Student: The target is ribosomal protein eL13 from Sulfurisphaera tokodaii: MVEPIVKRPHYRFEIRKKDTKIGKGFSLKELKESGFSVQEAKKLRVRIDKRRKTSYPENVEVLKKLKEQLQQKKQAQ

The starting nanobody is: QVQLVESGGALVQPGGSLRLSCAASGRISDIVYMRWYRQAPGKEREWVAYISSSTDTILYEDSVKGRFTISRDDARNTVYLQMNSLKPEDTAVYYCAALSLSDFILYRYWGQGTQVTVSS

Structure prediction before any mutation:
Amino acid sequence: MVEPIVKRPHYRFEIRKKDTKIGKGFSLKELKESGFSVQEAKKLRVRIDKRRKTSYPENVEVLKKLKEQLQQKKQAQ
Amino acid sequence: QVQLVESGGALVQPGGSLRLSCAASGRISDIVYMRWYRQAPGKEREWVAYISSSTDTILYEDSVKGRFTISRDDARNTVYLQMNSLKPEDTAVYYCAALSLSDFILYRYWGQGTQVTVSS
């Protein structure tokens, strides 16, 4: 089964709190650890939760992969 | 698109061992991480183990720590779950799931599941 996220990161099967680490959005710490700027996040409509101080490794992995795709898109221009 | 196929589920006696496999095909380079989940009859699906595509991070649910081991064979695009010291409460359908990122969209893919039964 496939769950696309259209403009807003959203997991269709994020049913229980302990299964999801995103909640209201990525934390600033997760952005920093992935090398993702707040400006880049806003361009992609990535939600940011400025109140959350935690950093989940799975969220950092998502952001790192997202940054790779941004760099590939810039090179194709 | 990513396809996942689990295998290796069986009936086993308490204290026994099994190794589950999850073979991935399709656009596997888009995979960010993979997880094993399980669902026992009448219960909600729960996570079991996690492995990032970079293998920098491996995580386990507390009840399986020290008994289960997740690993990956990149040449075969397969993730394994080695289950040792199996208990009747480990009886469940085990599902493999992948989170992928393609063209700035996150997708979650599921396999069909494999039955593990721990019983005398």

Where do they meet?

Tutor: Mainly along a target helix. Numbering each chain sequentially, the binder's Arg35 pairs with target Glu58, and its CDR2 loop meets Glu61. Binder Val32, Leu101, Phe104 and Leu106 cover a patch around target Val62, Lys65 and Leu66. All structures and binding outcomes here are computed predictions, not measurements.

Student: Does the first trial, p.Asp56Gly/p.Ile58Thr, compromise binding?

Tutor: Yes, predicted binding suffers. Neither CDR2 residue has a steady target contact beforehand, and the variant cannot be placed reliably, so contacts don't explain the loss. The parent, meaning the best design so far, stays unchanged.

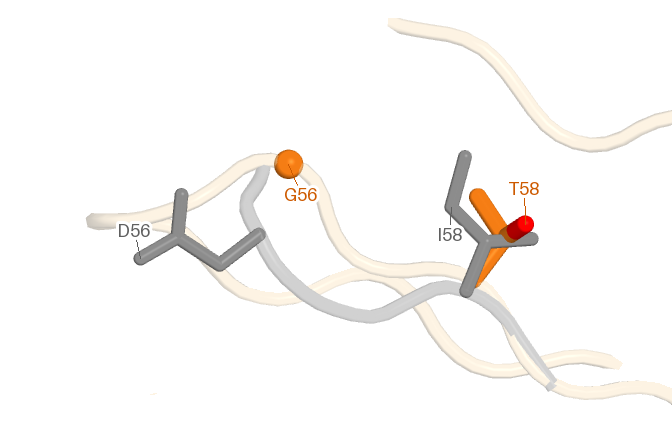
The p.Asp56Gly/p.Ile58Thr site, with old side chains gray and new ones orange; target residues, blue in other close-ups, are too distant to draw. The close-ups each come from a single predicted structure, whose polar contacts are dashed; the text follows the consensus of the predictions, so the two can differ.

Student: Does p.Arg108Leu retain, exceed or fall short of the parent's binding?

Tutor: It probably falls short in the prediction. In CDR3, Arg108 only grazes target Glu14. Leucine rests against target Ile5 and makes a backbone hydrogen bond with Glu3 as the binder shifts. These added contacts don't account for the likely decline.

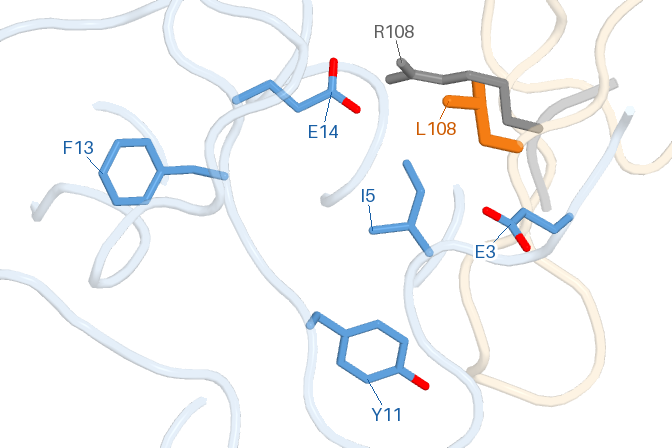
Replacement p.Arg108Leu with target Glu3, Ile5 and Glu14.

Student: Is p.Ser53Phe bad news for binding?

Tutor: Neither good nor bad, as modelled. The binder repositions, but neither residue at this CDR2 position holds a steady target contact, so the ring apparently finds nothing to cover. Serine stays.

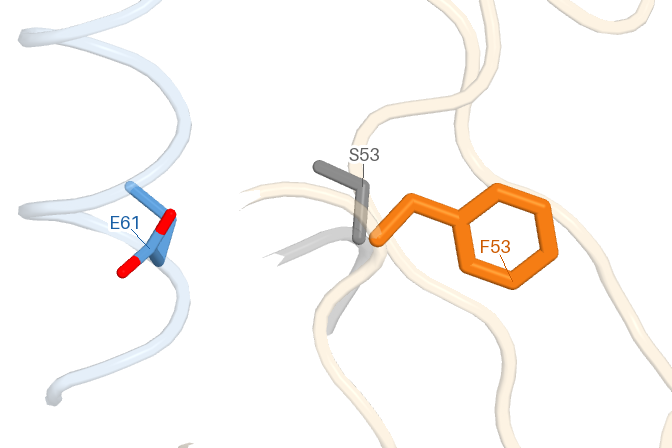
Replacement p.Ser53Phe with target Glu61.

Student: Does p.Tyr109Ile improve binding?

Tutor: No, it is predicted to be roughly neutral. Although the pose changes, neither tyrosine nor isoleucine consistently engages the target from this CDR3 position, which may explain the indifference. Tyrosine stays.

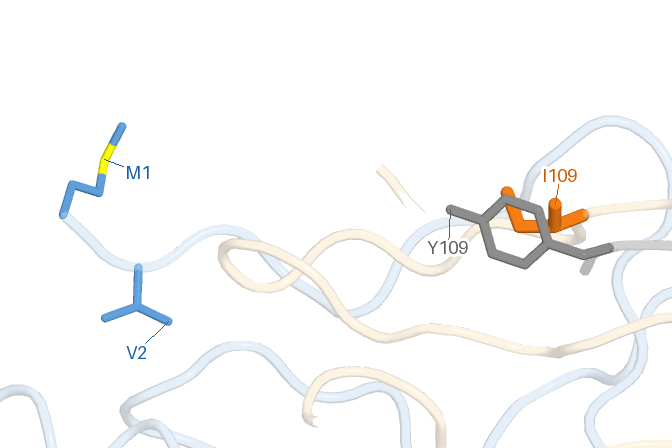
Replacement p.Tyr109Ile with target Met1 and Val2.

Student: Suppose p.Ser54His/p.Leu106Tyr is present. Is the nanobody a poorer binder?

Tutor: Yes, it is expected to be poorer. In the parent, Ser54 hydrogen-bonds to target Glu61, while Leu106 lies against target Val62 and pairs backbones with Ile5. The variant has no dependable pose. Larger rings might crowd either spot, but neither replacement can be blamed individually.

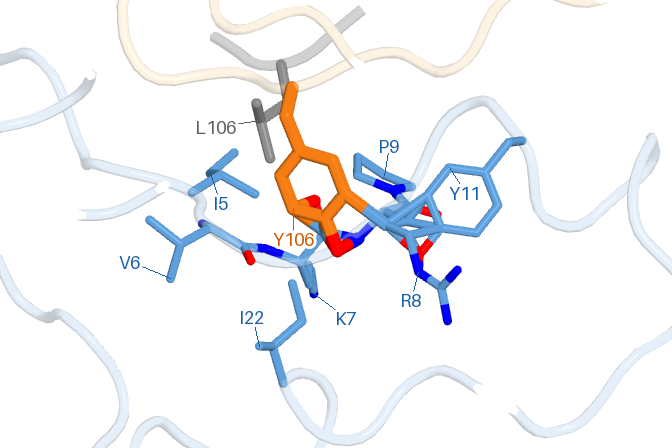
Replacement p.Leu106Tyr with target Ile5, Val6, Tyr11 and Ile22.

Student: Is the p.Arg108Glu variant worse at binding than the parent?

Tutor: No, their predicted binding is comparable. Reversing the charge trades a glancing contact with target Glu14 for a salt bridge to target Arg16, in a shifted pose. The bridge may merely repay the cost of stripping water from both charges. It is not carried forward.

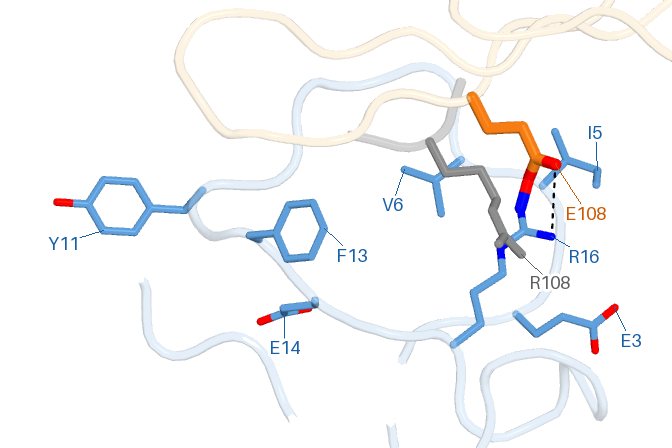
Replacement p.Arg108Glu with target Glu14 and Arg16.

Student: Does p.Ser52Gly/p.Thr55Ser compromise binding?

Tutor: No, it is a predicted improvement and becomes the parent. Gly52 largely gives up serine's packing against target Glu61. However, Ser55 hydrogen-bonds to that glutamate through both side chain and backbone, where threonine has no lasting contact. The backbones of binder Ser53 and Ser54 join in. Smaller residues plausibly let CDR2 cup the carboxylate, though the trial cannot separate the two replacements.

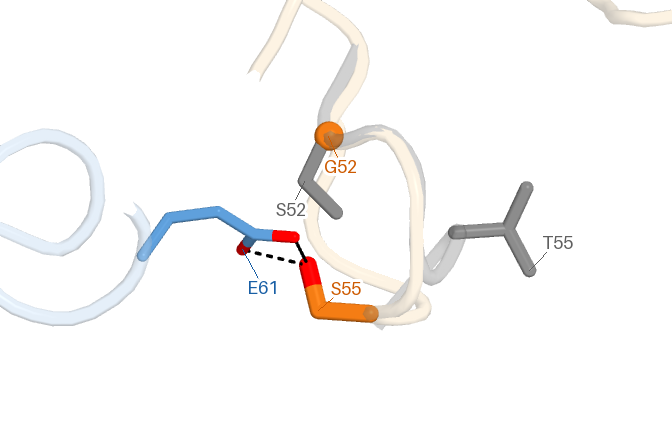
Replacements p.Ser52Gly/p.Thr55Ser with target Glu61.

Student: Does p.Ile31Trp match, exceed or fall short of this parent?

Tutor: Its computed binding falls short. Both residues at this CDR1 position only brush target Lys65. With tryptophan, the binder moves, losing its Ser29 hydrogen bond, Arg35 salt bridge and Leu106 packing, to target Lys65, Glu58 and Val62 respectively. Contacts gained elsewhere apparently don't compensate.

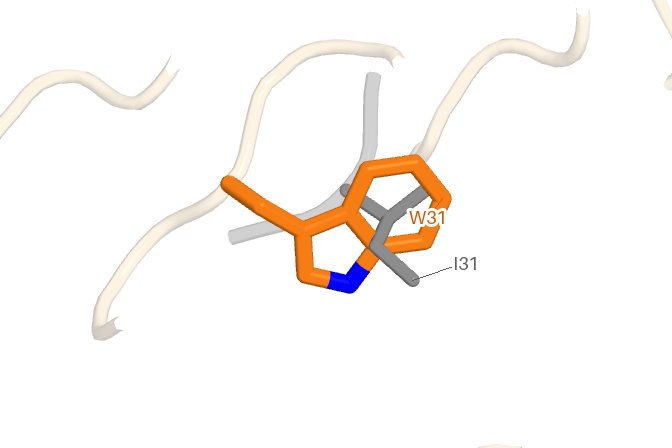
Replacement p.Ile31Trp, with no target residue near enough to draw.

Student: Is p.Phe104Tyr bad news for binding?

Tutor: No, the prediction is good news, and tyrosine joins the parent. In CDR3, Phe104 lies against target Leu66, Leu70 and Lys73. Tyrosine keeps both leucines, suitable nonpolar partners for a ring, while the pose shifts and binder Ser54 gains a hydrogen bond to target Glu68. The new hydroxyl has no evident partner, so the benefit may be indirect.

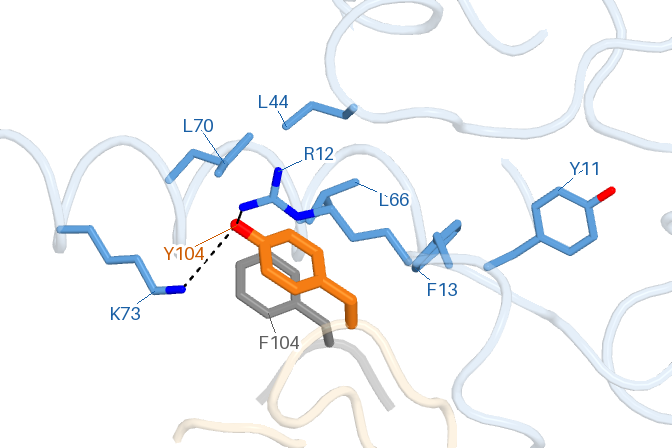
Replacement p.Phe104Tyr with target Leu66, Leu70 and Lys73.

Student: Does p.Ser55Tyr/p.Tyr104Glu improve binding?

Tutor: No, it worsens predicted binding. Tyr55 loses serine's hydrogen bonds to target Glu61, and those from the binder's Ser53 and Ser54 backbones also disappear. Glu104 leaves the target's leucines for Pro4 and Ile5 as the binder moves. Dismantling the grip on Glu61 is a plausible cause, but either replacement could contribute.

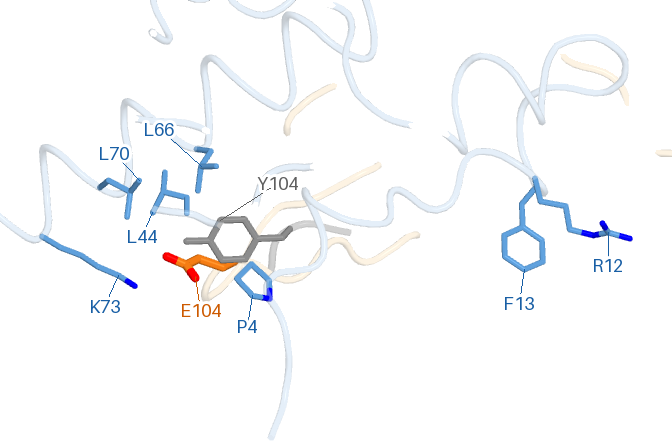
Replacement p.Tyr104Glu with target Pro4, Leu66 and Leu70.

Student: Suppose the binder carries p.Arg35Tyr. Does it bind more poorly?

Tutor: Yes, according to the prediction. Arg35 in CDR1 forms a salt bridge with target Glu58, whereas uncharged tyrosine finds no stable partner. The binder shifts and loses hydrogen bonds to target Glu68 and Gln69, suggesting that the charge pair helps position it.

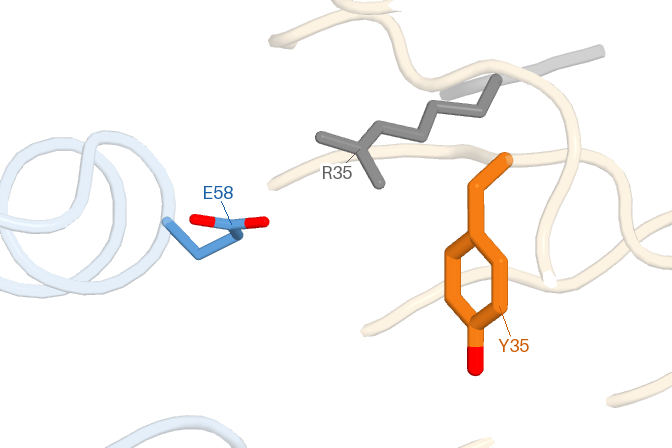
Replacement p.Arg35Tyr with target Glu58.

Student: Is the p.Asp30Arg variant worse at binding than the parent?

Tutor: Yes, it is modelled as worse. Asp30 in CDR1 hydrogen-bonds to target Gln69, while arginine merely skims Gln69 and Lys65. The pose changes, and binder Ser54 loses target Glu68. A short acceptor may suit this spot better than a long, positive side chain beside a lysine.

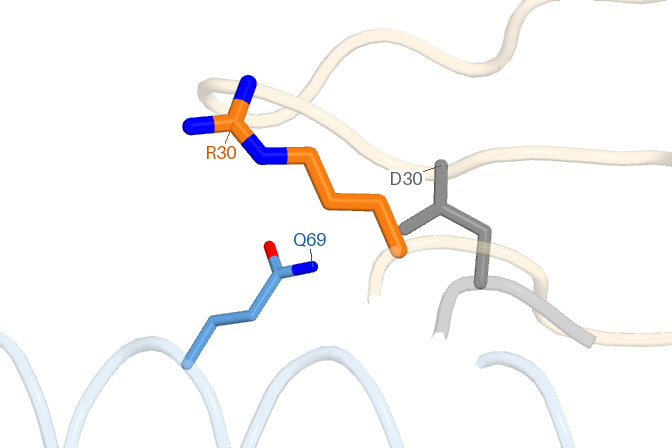
Replacement p.Asp30Arg with target Gln69.

Student: Does p.Arg108Glu compromise binding in the current parent?

Tutor: No, it matches the parent's predicted binding. Arg108 has no persistent contact here. Glutamate again bridges to target Arg16, but also approaches negatively charged target Asp19, so attraction and repulsion may offset each other. Arginine stays.

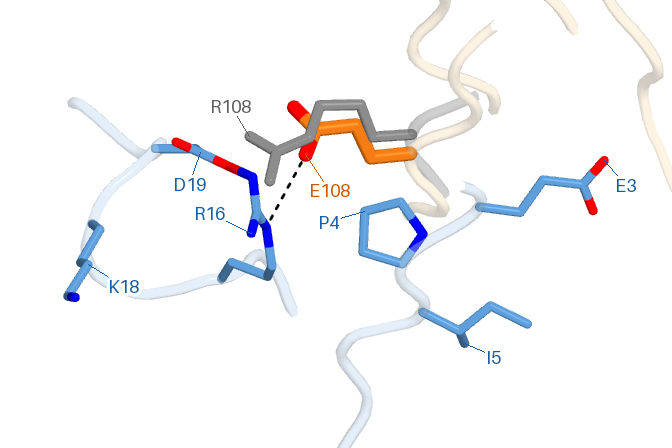
Replacement p.Arg108Glu with target Arg16 and Asp19.

Student: Does p.Tyr104Asp retain, exceed or fall short of the parent's binding?

Tutor: It is predicted to retain it. In a shifted pose, aspartate gives up target Leu66 and Leu70 for a salt bridge with Arg12 and backbone hydrogen bonds to Arg8 and Phe13. These polar contacts seem to compensate, so a ring is not essential here. The parent keeps tyrosine.

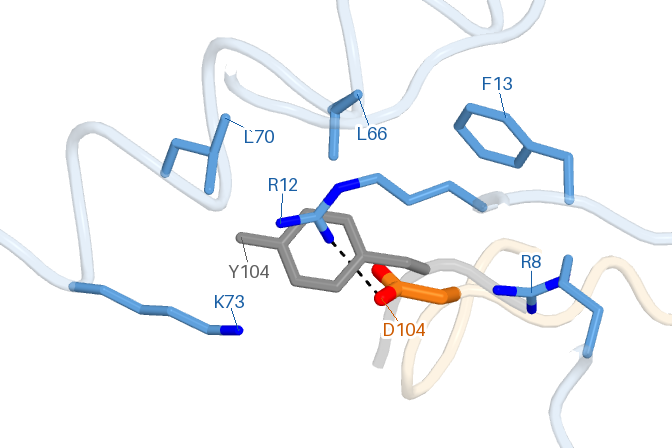
Replacement p.Tyr104Asp with target Arg8, Arg12, Phe13, Leu66 and Leu70.

Student: Does p.Ser54Val improve binding?

Tutor: Yes, slightly, in the prediction, and it is kept. The pose shifts and serine's hydrogen bond to target Glu68 goes, but valine preserves the backbone bond to Glu61 and nestles against target Lys64 and Lys65. Their hydrocarbon stems probably suit a small nonpolar neighbour.

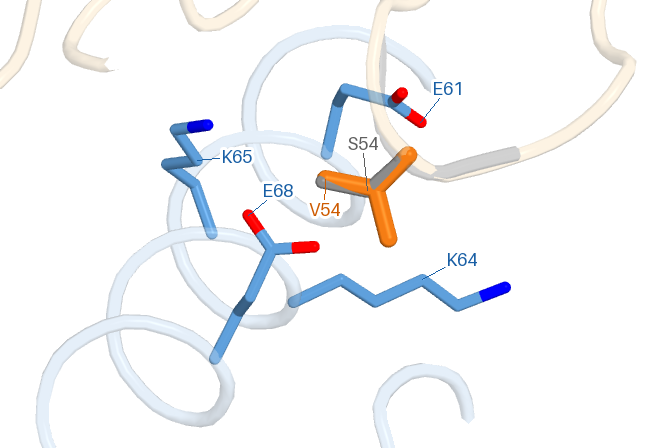
Replacement p.Ser54Val with target Glu61, Lys64, Lys65 and Glu68.

Student: Which design is best overall?

Tutor: The one carrying p.Ser52Gly/p.Ser54Val/p.Thr55Ser/p.Phe104Tyr. Its predicted binding is far better than the starting design's, with moderate confidence in the interface. Its sequence is: QVQLVESGGALVQPGGSLRLSCAASGRISDIVYMRWYRQAPGKEREWVAYIGSVSDTILYEDSVKGRFTISRDDARNTVYLQMNSLKPEDTAVYYCAALSLSDYILYRYWGQGTQVTVSS

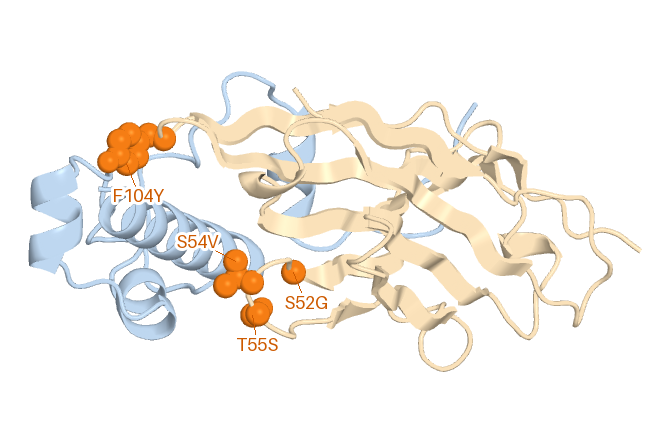
The final complex, with the target pale blue, the binder pale orange and side chains differing from the start as orange spheres.

Student: What does this target want from a binder?

Tutor: The predictions favor a compact CDR2 that offers target Glu61 backbone hydrogen bonds and a hydroxyl, achieved with Gly52 and Ser55 together. They slightly prefer valine at binder position 54, against the target's lysines. In CDR1, they favor positive Arg35 opposite target Glu58 and a short acceptor, Asp30, opposite target Gln69.

Nonpolar binder Val32, Leu101 and Leu106 remain over the target's Val62, Lys65 and Leu66 patch, though none is tested alone. At binder position 104, tyrosine beside target Leu66 is preferred to phenylalanine, while aspartate does about as well as tyrosine through other partners.

The predictions disfavor binder Arg30, Trp31, Tyr35 and probably Leu108. They also disfavor the pairs Gly56 with Thr58, His54 with Tyr106, and Tyr55 with Glu104. An extra salt bridge from binder position 108 brings no clear predicted gain, so preserving the contacts along the target helix appears to matter more than adding new ones around it.